Engineer: The target is serine/arginine repetitive matrix protein 2 from Streptomyces, possibly just one domain of it.

Target sequence: MTATASGTESQSVDSASGSPTDSATATPSGQVPAGYRVEHDGKGFTIAVPVGWKRTERANGVFYATSGDGYLMQIYSITEPDTTPRESLDATSANLASAKSGYQEISLEDVPGEGGTGRTAAQLVYAYDKDGTGERRQVVDRAFTGADGLQYAVLIAGPAADWPRQEEHLKVALDFFQPGQ

Starting nanobody: EVQLVESGGGLVRAGGSLRLSCAASLRISPRSFNALGWFRQDPGKEREFVAAIAWSGDNTSYPDSVKGRFTISKDNARNAVYLQMNNLKPEDTAVYYCAVMDPESLYDSGLAYWGQGTQVTVSS

The predicted pose of the binder on its target:
């Protein structure tokens, strides 16, 4: 049997030209999906967050989180020189594997960077059992170089049973991400 | 496995100062353990958050009970953090623990890495 599988390549990314023209399928930057709001955070960045998630600022970043269904979003900036997004997530996965009960690396991969910086981004998806309750958590963590040249990570954690909701939240969040300044 | 070793505890009079140290035996990546922190605990109670410092950059976090009196600092090359405690009060008496922290564990032990603790006793 000769299957002529033509490619499935709809990887048409057209942001390589110098024109600031969005493609016809792009979401306009001012028009956030229902259930989200665009947050102009006091730390200077802009991001879309689900409506009703509360902001908390901690040493390790800005968080937007629920109390009821156990979701959180973390926005964290990386100032360590000479570390790529992928290298950071490789180290994260290795350390979490030795630390977290029931740890499973689901995927760890390079992904296209946003904004044409010439730098790659990386994404880690993992799951683990939360100590004390046995609740299964699933987490998506995206590390990338922002348009300002600085490194960021945006992470969504929530119940494993809800996957891929964490990934959906991350996509919306990053569609509206703007670094500070 | 990560080993955290605290030192510098002791007995001090109210108004005095102590400096705690915590050394980690595992290289700490900014991303894998977003922060290191200090917690304190009375017997039979849950650990109370005292201070945290981001491993990348210099962001710190403190509860109101110690803000202005306690200062956390780090030495990334030595995988170490320090807690300078000034103007100590009897209510600061506790066992102080160092811990590595991740996004879901700033106020609990989401990671299982804790030191053995160092006693701080503040007398009137």
């Amino acid at each position: 049997m000769t299957a002529t599988a033509s490619g499935t390549e709809s990887q048409s990314v057209d942001s390589a030209s110098g024109s600031p023209t969005d493609s016809a399928t792009a979401t306009p930057s001012g028009q956030v999906p229902a259930g989200y709001r665009v947050e102009h955070d006091g730390k200077g960045f802009t991001i879309a967050v689900p409506v009703g998630w509360k902001r908390t600022e901690r040493a390790n970043g800005v968080f937007y989180a629920t109390s009821g269904d156990g979701y959180l979003m973390q926005i964290y900036s990386i100032t360590e020189p000479d570390t790529t997004p992928r290298e950071s997530l490789d180290a994260t996965s290795a350390n979490l594997a030795s630390a977290k009960s029931g740890y499973q690396e689901i995927s760890l991969e390079d992904v296209p960077g946003e904004g044409g910086t010439g730098r790659t981004a990386a994404q880690l998806v993992y799951a683990y059992d939360k100590d004390g309750t046995g609740e299964r958590r699933q987490v998506v963590d995206r590390a990338f170089t922002g348009a300002d040249g600085l490194q960021y990570a945006v992470l969504i954690a929530g119940p494993a049973a809800d996957w891929p909701r964490q990934e959906e939240h991350l996509k919306v969040a990053l569609d509206f991400f703007q670094p500070g300044q | 496995e990560v080993q955290l070793v605290e030192s510098g505890g002791g007995l001090v009079r109210a108004g005095g100062s102590l400096r705690l140290s915590c050394a980690a035996s595992l290289r700490i990546s900014p991303r894998s353990f977003n922060a290191l922190g200090w917690f304190r605990q009375d017997p039979g109670k849950e650990r109370e958050f005292v201070a945290a410092i981001a491993w990348s950059g210099d962001n710190t976090s403190y509860p109101d009970s110690v803000k202005g009196r306690f200062t956390i600092s780090k030495d990334n090359a030595r995988n170490a953090v320090y807690l300078q405690m000034n103007n100590l009060k009897p209510e600061d008496t506790a066992v102080y623990y160092c811990a590595v922290m991740d996004p879901e564990s700033l106020y609990d032990s989401g990671l299982a890495y804790w030191g053995q603790g160092t006693q701080v006793t503040v007398s009137s």

All the structures and binding results discussed here come from computation, and none has been measured in a laboratory.

Engineer: Counting residues straight along each chain, the first variant is T60Y/E104W, which puts large aromatics in CDR2 and CDR3. What happens?

Analyst: Predicted affinity is far lower, so the starting design stays the best design so far. In it, the binder's Thr60 only grazes the target's Ala59. Glu104 does much more: it lies against Leu72 and Ala157, hydrogen-bonds to Tyr128 and forms a salt bridge with Arg137. The model can't place the double variant reliably. Tryptophan has no negative charge to offer Arg137, which may be part of the problem, but the pair doesn't show which mutation does the harm.

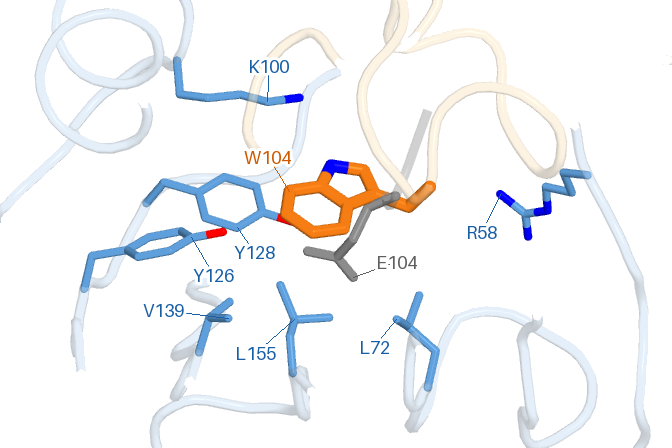
Close-up of E104W, with the old side chain in gray, the new one in orange and target residues in blue, including Leu72, Tyr128 and Leu155. Dashes in these pictures mark polar contacts in a single prediction; a bond that most other predictions lack is treated as absent in the text.

Engineer: Next is P103Q/D108N, both in CDR3. Does it help to make this loop more polar and less charged?

Analyst: The pair is predicted to be neutral, and the best design so far is unchanged. Pro103 rests against the target's Phe63, Gln74 and Leu155. Gln103 instead makes a backbone hydrogen bond to Gln74 and a side-chain one to Asp141. Asp108 has only slight contact with Lys130, and Asn108 has none that lasts. The binder also shifts, costing Arg31 its contacts with Ile78 and Ser88. Polar contacts gained may roughly offset the nonpolar ones lost.

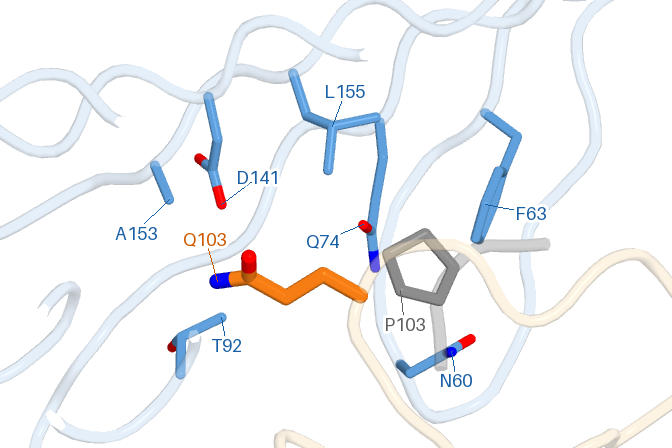
Close-up of P103Q, with target residues including Phe63, Gln74, Asp141 and Leu155.

Engineer: Then G110A/A112V, two small enlargements near the end of CDR3?

Analyst: Predicted affinity is about the same, so neither mutation is carried forward. The backbone of Gly110 hydrogen-bonds to the target's Lys100, and Ala110 loses that. Val112, however, settles against Ala99, which Ala112 only brushes. One contact lost and one gained could explain the balance, though the two effects aren't separated.

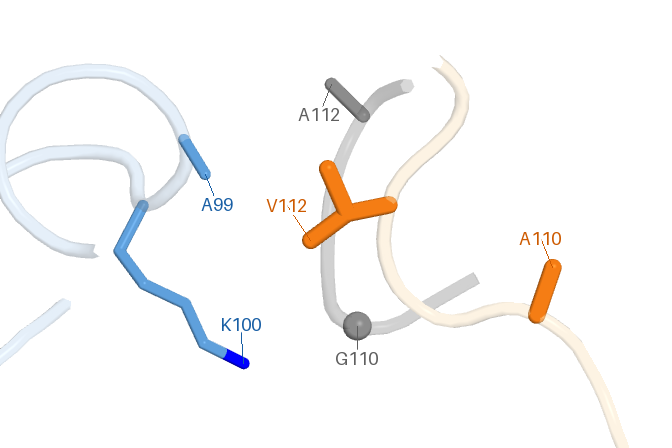
Close-up of G110A/A112V, with the target's Ala99 and Lys100.

Engineer: What about Y107R, swapping a CDR3 aromatic for a positive charge?

Analyst: This one is predicted to be neutral too, and the best design so far still stands. Tyr107 lies against the target's Arg58, whereas Arg107 comes only loosely near Gly68 and Asp69. Elsewhere, Ser32 and Ser56 each lose a hydrogen bond, to Thr92 and Thr79, and Asn59 leaves Ala59. With so much lost, a drop might be expected; the contacts don't explain why there isn't one.

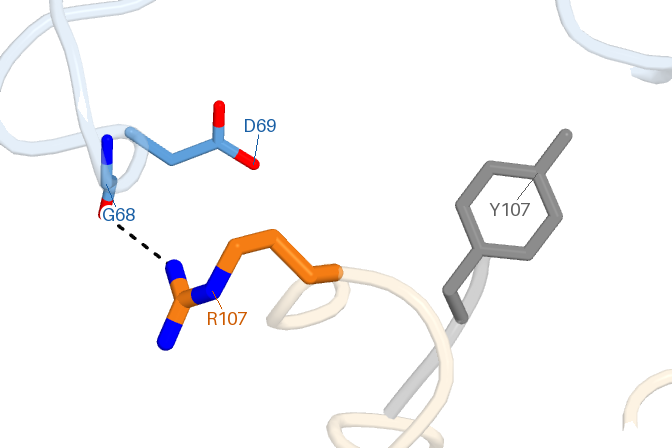
Close-up of Y107R, with the old binder laid onto the new pose, near the target's Gly68 and Asp69.

Engineer: R31L replaces a charged CDR1 side chain with a nonpolar one. How does it fare?

Analyst: It is predicted to be strongly beneficial, and it becomes the best design so far. Arg31 touches the target's Ile78 and Ser88. Leu31 keeps both and adds Tyr76 and Ala153, while the neighboring Pro30 now reaches Ile78 as well. A likely reason is that leucine suits this largely nonpolar patch better than a charged arginine does.

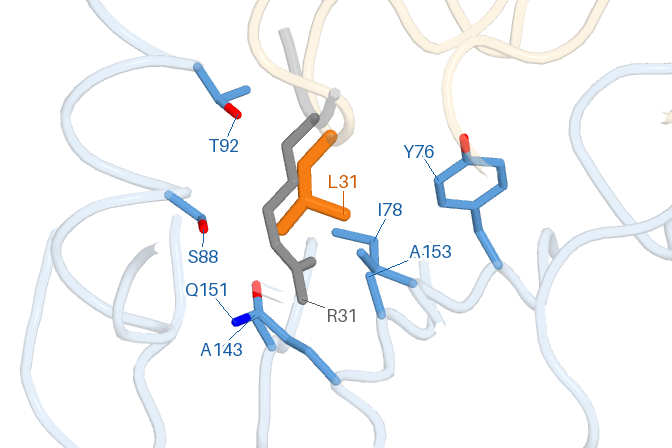
Close-up of R31L, with target residues including Tyr76, Ile78, Ser88 and Ala153.

Engineer: With Leu31 in place, the next mutation is G57F in CDR2. Can a large aromatic find a partner there?

Analyst: Hardly: predicted affinity is far lower, and the R31L design remains the best. Gly57 has no lasting side-chain or backbone contact in that design, and Phe57 finds only a light one, with the target's Thr79. Meanwhile the binder shifts. Leu31 gives up Ile78 and Ser88, and Pro30 trades Ile78 for Ala91. Phe33 gains a backbone hydrogen bond to Asn60 and contact with Tyr76, but that isn't enough. The bulk of phenylalanine probably disturbs a fit that glycine allows.

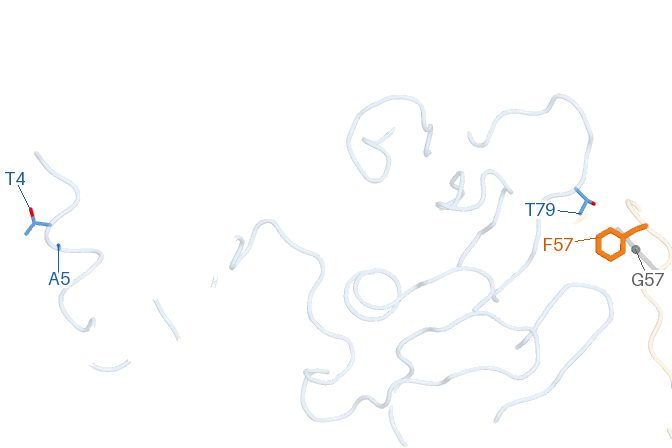
Close-up of G57F, with target residues Thr4, Ala5 and Thr79.

Engineer: N59F/Y107G adds an aromatic in CDR2 and removes one from CDR3. Is that a fair exchange?

Analyst: No, the variant is predicted to be strongly deleterious, and the best design so far is kept. Asn59 sits against the target's Ala59, and its side chain hydrogen-bonds to the backbone of Arg58. Tyr107 lies against Arg58, and its side chain hydrogen-bonds to the backbone of Ala59. The variant has no dependable predicted pose. Losing two polar side chains at one spot may matter, but the blame can't be divided between them.

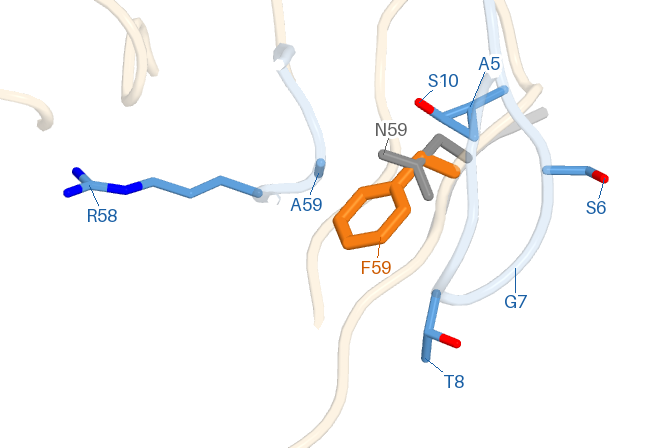
Close-up of N59F, with the variant laid onto the earlier design's pose, near target residues including Arg58 and Ala59.

Engineer: L106F exchanges one nonpolar CDR3 side chain for a larger, aromatic one. Any change?

Analyst: Almost none: it is predicted to be neutral and isn't adopted. Leu106 and Phe106 both lie against the target's Arg58. The only notable loss is Tyr113's contact with Ser98. Since both side chains are nonpolar and use the same partner, a similar result seems reasonable.

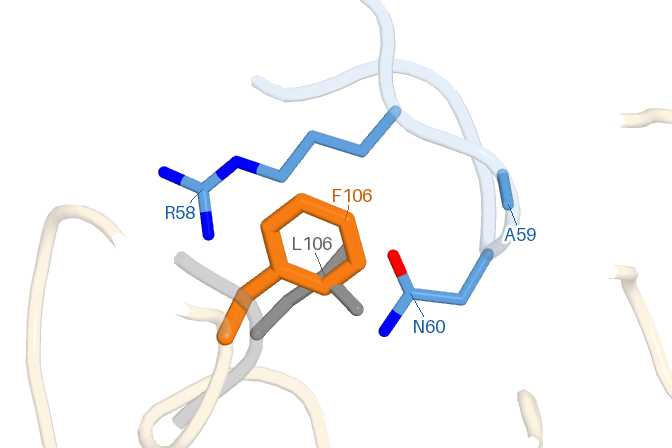
Close-up of L106F, with the target's Arg58, Ala59 and Asn60.

Engineer: L31R/N59D puts arginine back in CDR1 and an acid in CDR2. What do the predictions say?

Analyst: Predicted affinity is lower, so Leu31 and Asn59 both stay. Leu31 touches the target's Tyr76, Ile78, Ser88 and Ala153. Arg31 keeps only Ile78 of these, adding Glu80, Thr83 and a side-chain hydrogen bond to the backbone of Glu80. Asp59 gives up Asn59's contacts with Arg58 and Ala59 for a salt bridge with Lys43. New charge contacts evidently don't guarantee a gain. R31L alone already favored leucine at position 31, but the share due to N59D is unknown.

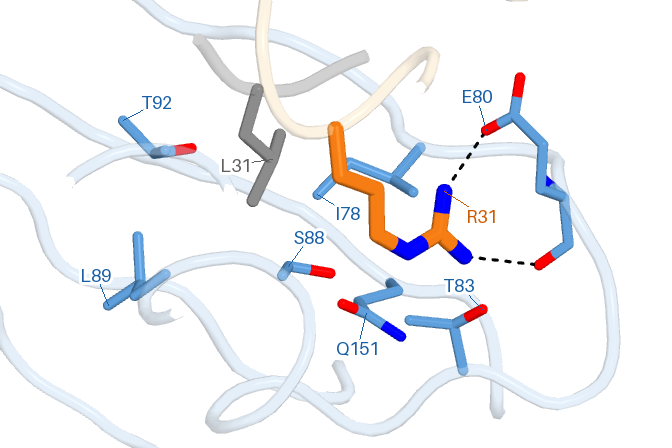
Close-up of L31R, with target residues including Ile78, Glu80, Thr83 and Ser88.

Engineer: Now S56F, an aromatic for a small polar side chain in CDR2?

Analyst: It is predicted to be beneficial, and the design with R31L and S56F becomes the best so far. Ser56 makes a backbone hydrogen bond to the target's Tyr76 and touches Ile78. Phe56 lies against Glu80 and Pro81 instead. As the binder shifts, Leu31 swaps Ile78 and Ser88 for Ala91 and Asn95, and Ser32's side chain hydrogen-bonds to the backbone of Ser77. The larger nonpolar surface of phenylalanine, placed beside Pro81, probably helps.

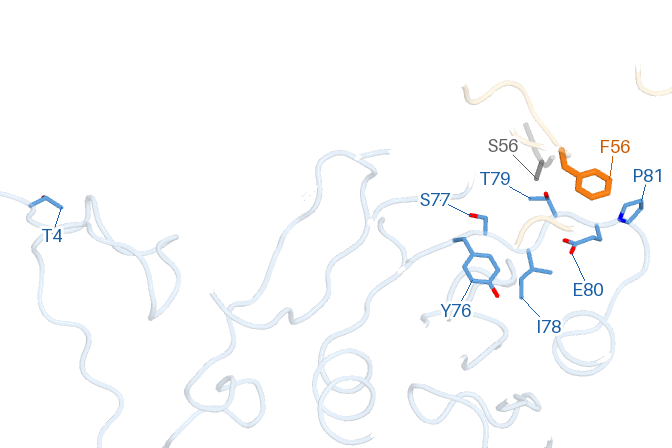
Close-up of S56F, with target residues including Tyr76, Ile78, Glu80 and Pro81.

Engineer: F33S goes the other way, cutting a CDR1 aromatic down to a small polar residue. Does that cost anything?

Analyst: Little, it seems: the mutation is predicted to be neutral, and Phe33 stays for now. Phe33 touches the target's Tyr76, Thr92, Leu96 and Leu155, while Ser33 keeps only Tyr76. Both make backbone hydrogen bonds to Asn60 and Gln74. Nearby, Leu31 picks up Thr92, and Ser32 gains contact with Tyr76 and Ile78 but loses hydrogen bonds at Ser77 and Thr79. The kept backbone bonds and Leu31's new contact may soften the loss.

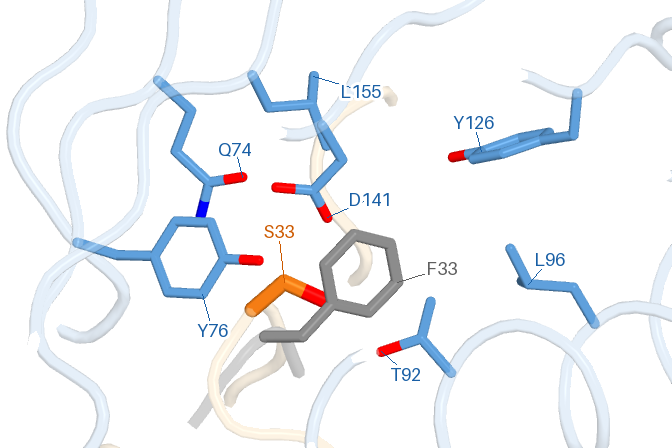
Close-up of F33S, with target residues including Gln74, Tyr76, Thr92, Leu96 and Leu155.

Engineer: P30H/A112T changes one residue in CDR1 and one in CDR3, both toward more polar side chains. What is the result?

Analyst: Predicted affinity is far lower, and the best design so far is unchanged. Pro30 and Ala112 have only slight contact with the target, at Glu80 and Ala99 respectively. The variant has no pose the model is sure of, so its contacts can't be read. Nothing in the old contacts explains so large a drop, or says which mutation causes it.

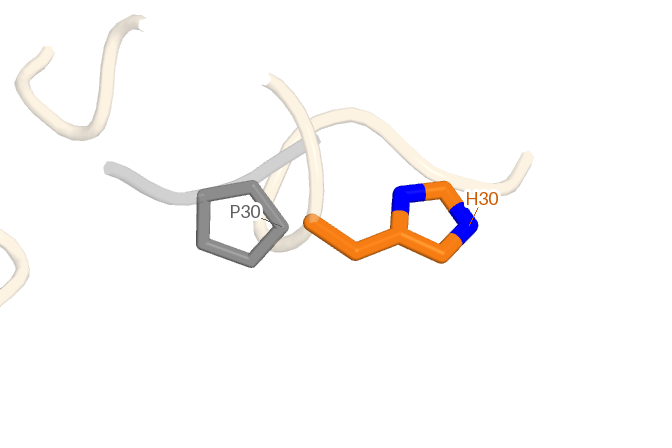
Close-up of P30H, with the variant laid onto the earlier design's pose and no target residue close enough to be drawn.

Engineer: E104G removes the CDR3 acid's side chain altogether. How much does that matter?

Analyst: It is predicted to be deleterious, so Glu104 stays. Glu104 touches the target's Leu72, Tyr128 and Ala157, hydrogen-bonds to Tyr128 and forms the salt bridge with Arg137. Gly104 offers only a backbone hydrogen bond to Gln74. The binder moves, bringing Phe49 against Arg58 and Asp102 against Leu96, but Ser32 loses its hydrogen bonds at Ser77 and Thr79. The likeliest reason is that Arg137 loses its negatively charged partner, and here a single mutation isolates the effect.

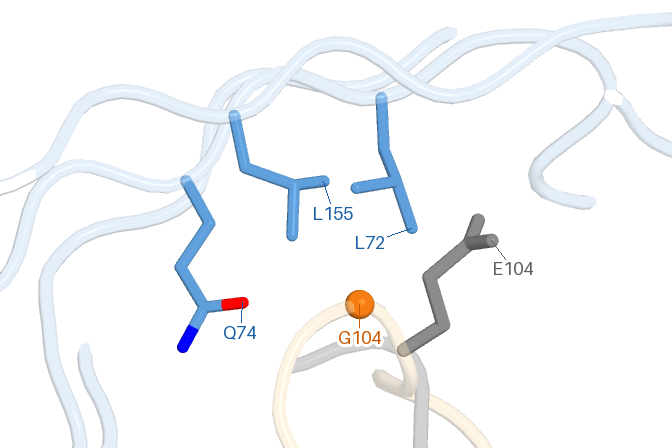
Close-up of E104G, with the old binder laid onto the new pose, near the target's Leu72, Gln74 and Leu155.

Engineer: What does G110S do, with a small hydroxyl side chain in CDR3?

Analyst: It is predicted to be strongly deleterious, and Gly110 is retained. That is surprising from the contacts alone. Gly110 merely comes near the target's Asp131, while Ser110 hydrogen-bonds to it. Asn59 and Pro103 also gain contacts, with Ala59 and Leu155. The one clear loss is Asn34's hydrogen bond to Asn95, which hardly accounts for the size of the drop.

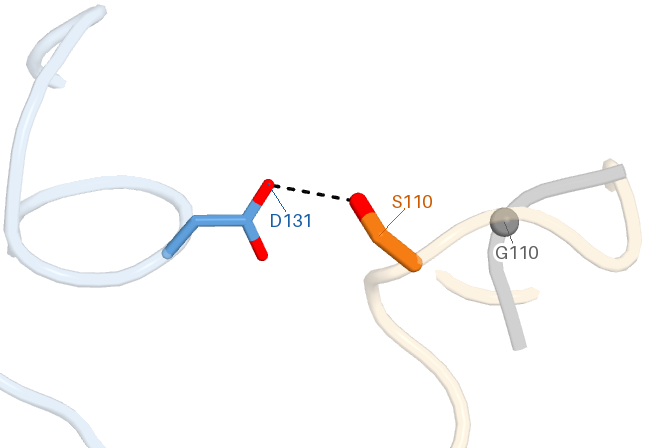
Close-up of G110S, with the old binder laid onto the new pose, near the target's Asp131.

Engineer: And A52I, a bulkier nonpolar residue in CDR2?

Analyst: Predicted affinity is far lower, so Ala52 remains. It has just a light contact with the target's Ala59, and the model gives no trustworthy position for Ile52. The added size may be hard to accommodate here, though without a reliable pose that is only an inference.

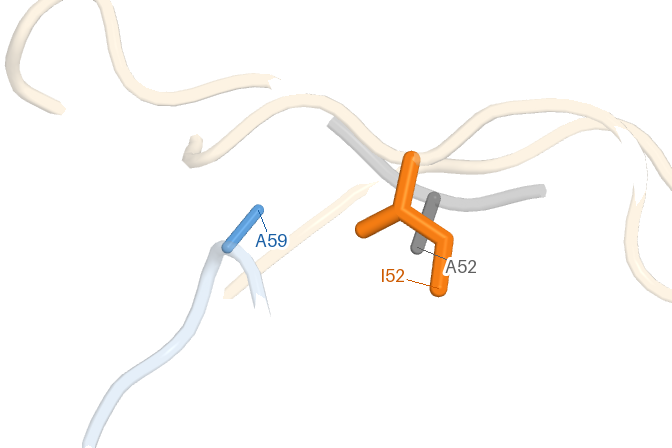
Close-up of A52I, with the target's Ala59.

Engineer: F33S/D102E brings back the CDR1 serine, now with a longer acid in CDR3. Does the combination behave differently?

Analyst: Yes, the pair is predicted to be beneficial, and both mutations join R31L and S56F in the best design so far. Ser33 keeps a backbone hydrogen bond to the target's Asn60 and contact with Tyr76. Asp102 has a salt bridge with Lys100, while Glu102 lies against Leu96 instead. Leu31 also gains Thr92, Phe49 gains Arg58, and Ser61's side chain hydrogen-bonds to the backbone of Ala59. F33S alone is neutral, so D102E probably contributes, perhaps through its longer side chain reaching Leu96, but it isn't tested alone.

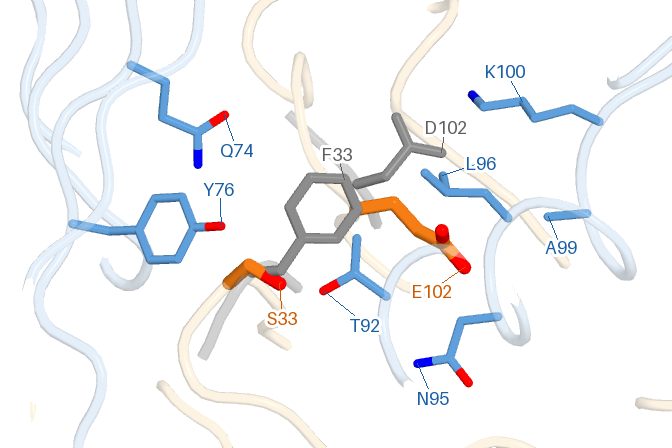
Close-up of F33S/D102E, with target residues including Tyr76, Thr92, Leu96 and Lys100.

Engineer: So which design comes out on top?

Analyst: This last one, carrying R31L, F33S, S56F and D102E. Its predicted affinity is far higher than the starting design's, and the model is confident of its interface.

Final design: EVQLVESGGGLVRAGGSLRLSCAASLRISPLSSNALGWFRQDPGKEREFVAAIAWFGDNTSYPDSVKGRFTISKDNARNAVYLQMNNLKPEDTAVYYCAVMEPESLYDSGLAYWGQGTQVTVSS

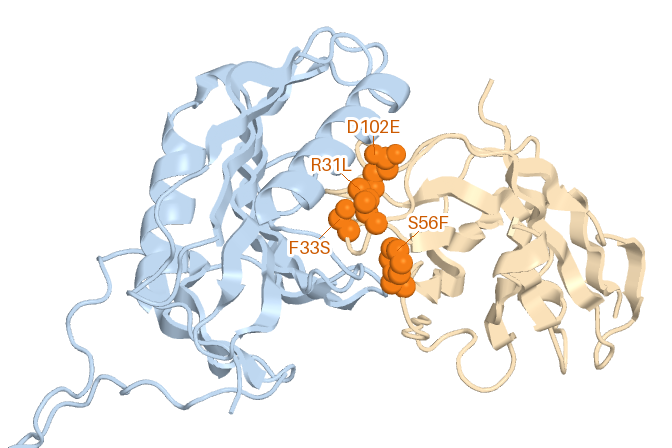
The whole final complex, with the target in pale blue, the binder in pale orange and the side chains that differ from the start as orange spheres.

Engineer: What does this target want from a binder?

Analyst: The predictions favor a nonpolar side chain at position 31, where leucine ends up against the target's Ala91 and Thr92, and an aromatic at 56, beside Glu80 and Pro81. They also favor keeping glutamate at 104, where it pairs with Arg137 and reaches Leu72, Tyr128 and Ala157. Serine is acceptable at 33, and glutamate at 102 looks useful alongside it.

Some places call for restraint. Phenylalanine at 57 and isoleucine at 52 are both strongly disfavored, so small residues are the safer choice there. Glycine is also safer at 110: serine fares far worse, although alanine is tolerated together with A112V in the starting design.

Positions 103, 106 and 107 look more forgiving, with caveats. P103Q is neutral only as part of a pair, and Y107R was tried only in the starting design. In the final design Tyr107 has many contacts, from Ala65 to Leu72 and at Arg137, so that tolerance may no longer hold. The failed pairs T60Y/E104W, N59F/Y107G and P30H/A112T leave the roles of 30, 59, 60 and 112 unsettled. The broader lesson is that a new contact isn't a gain in itself: Ser110 finds a hydrogen bond and Arg31 finds new partners, yet both variants are predicted to bind less well.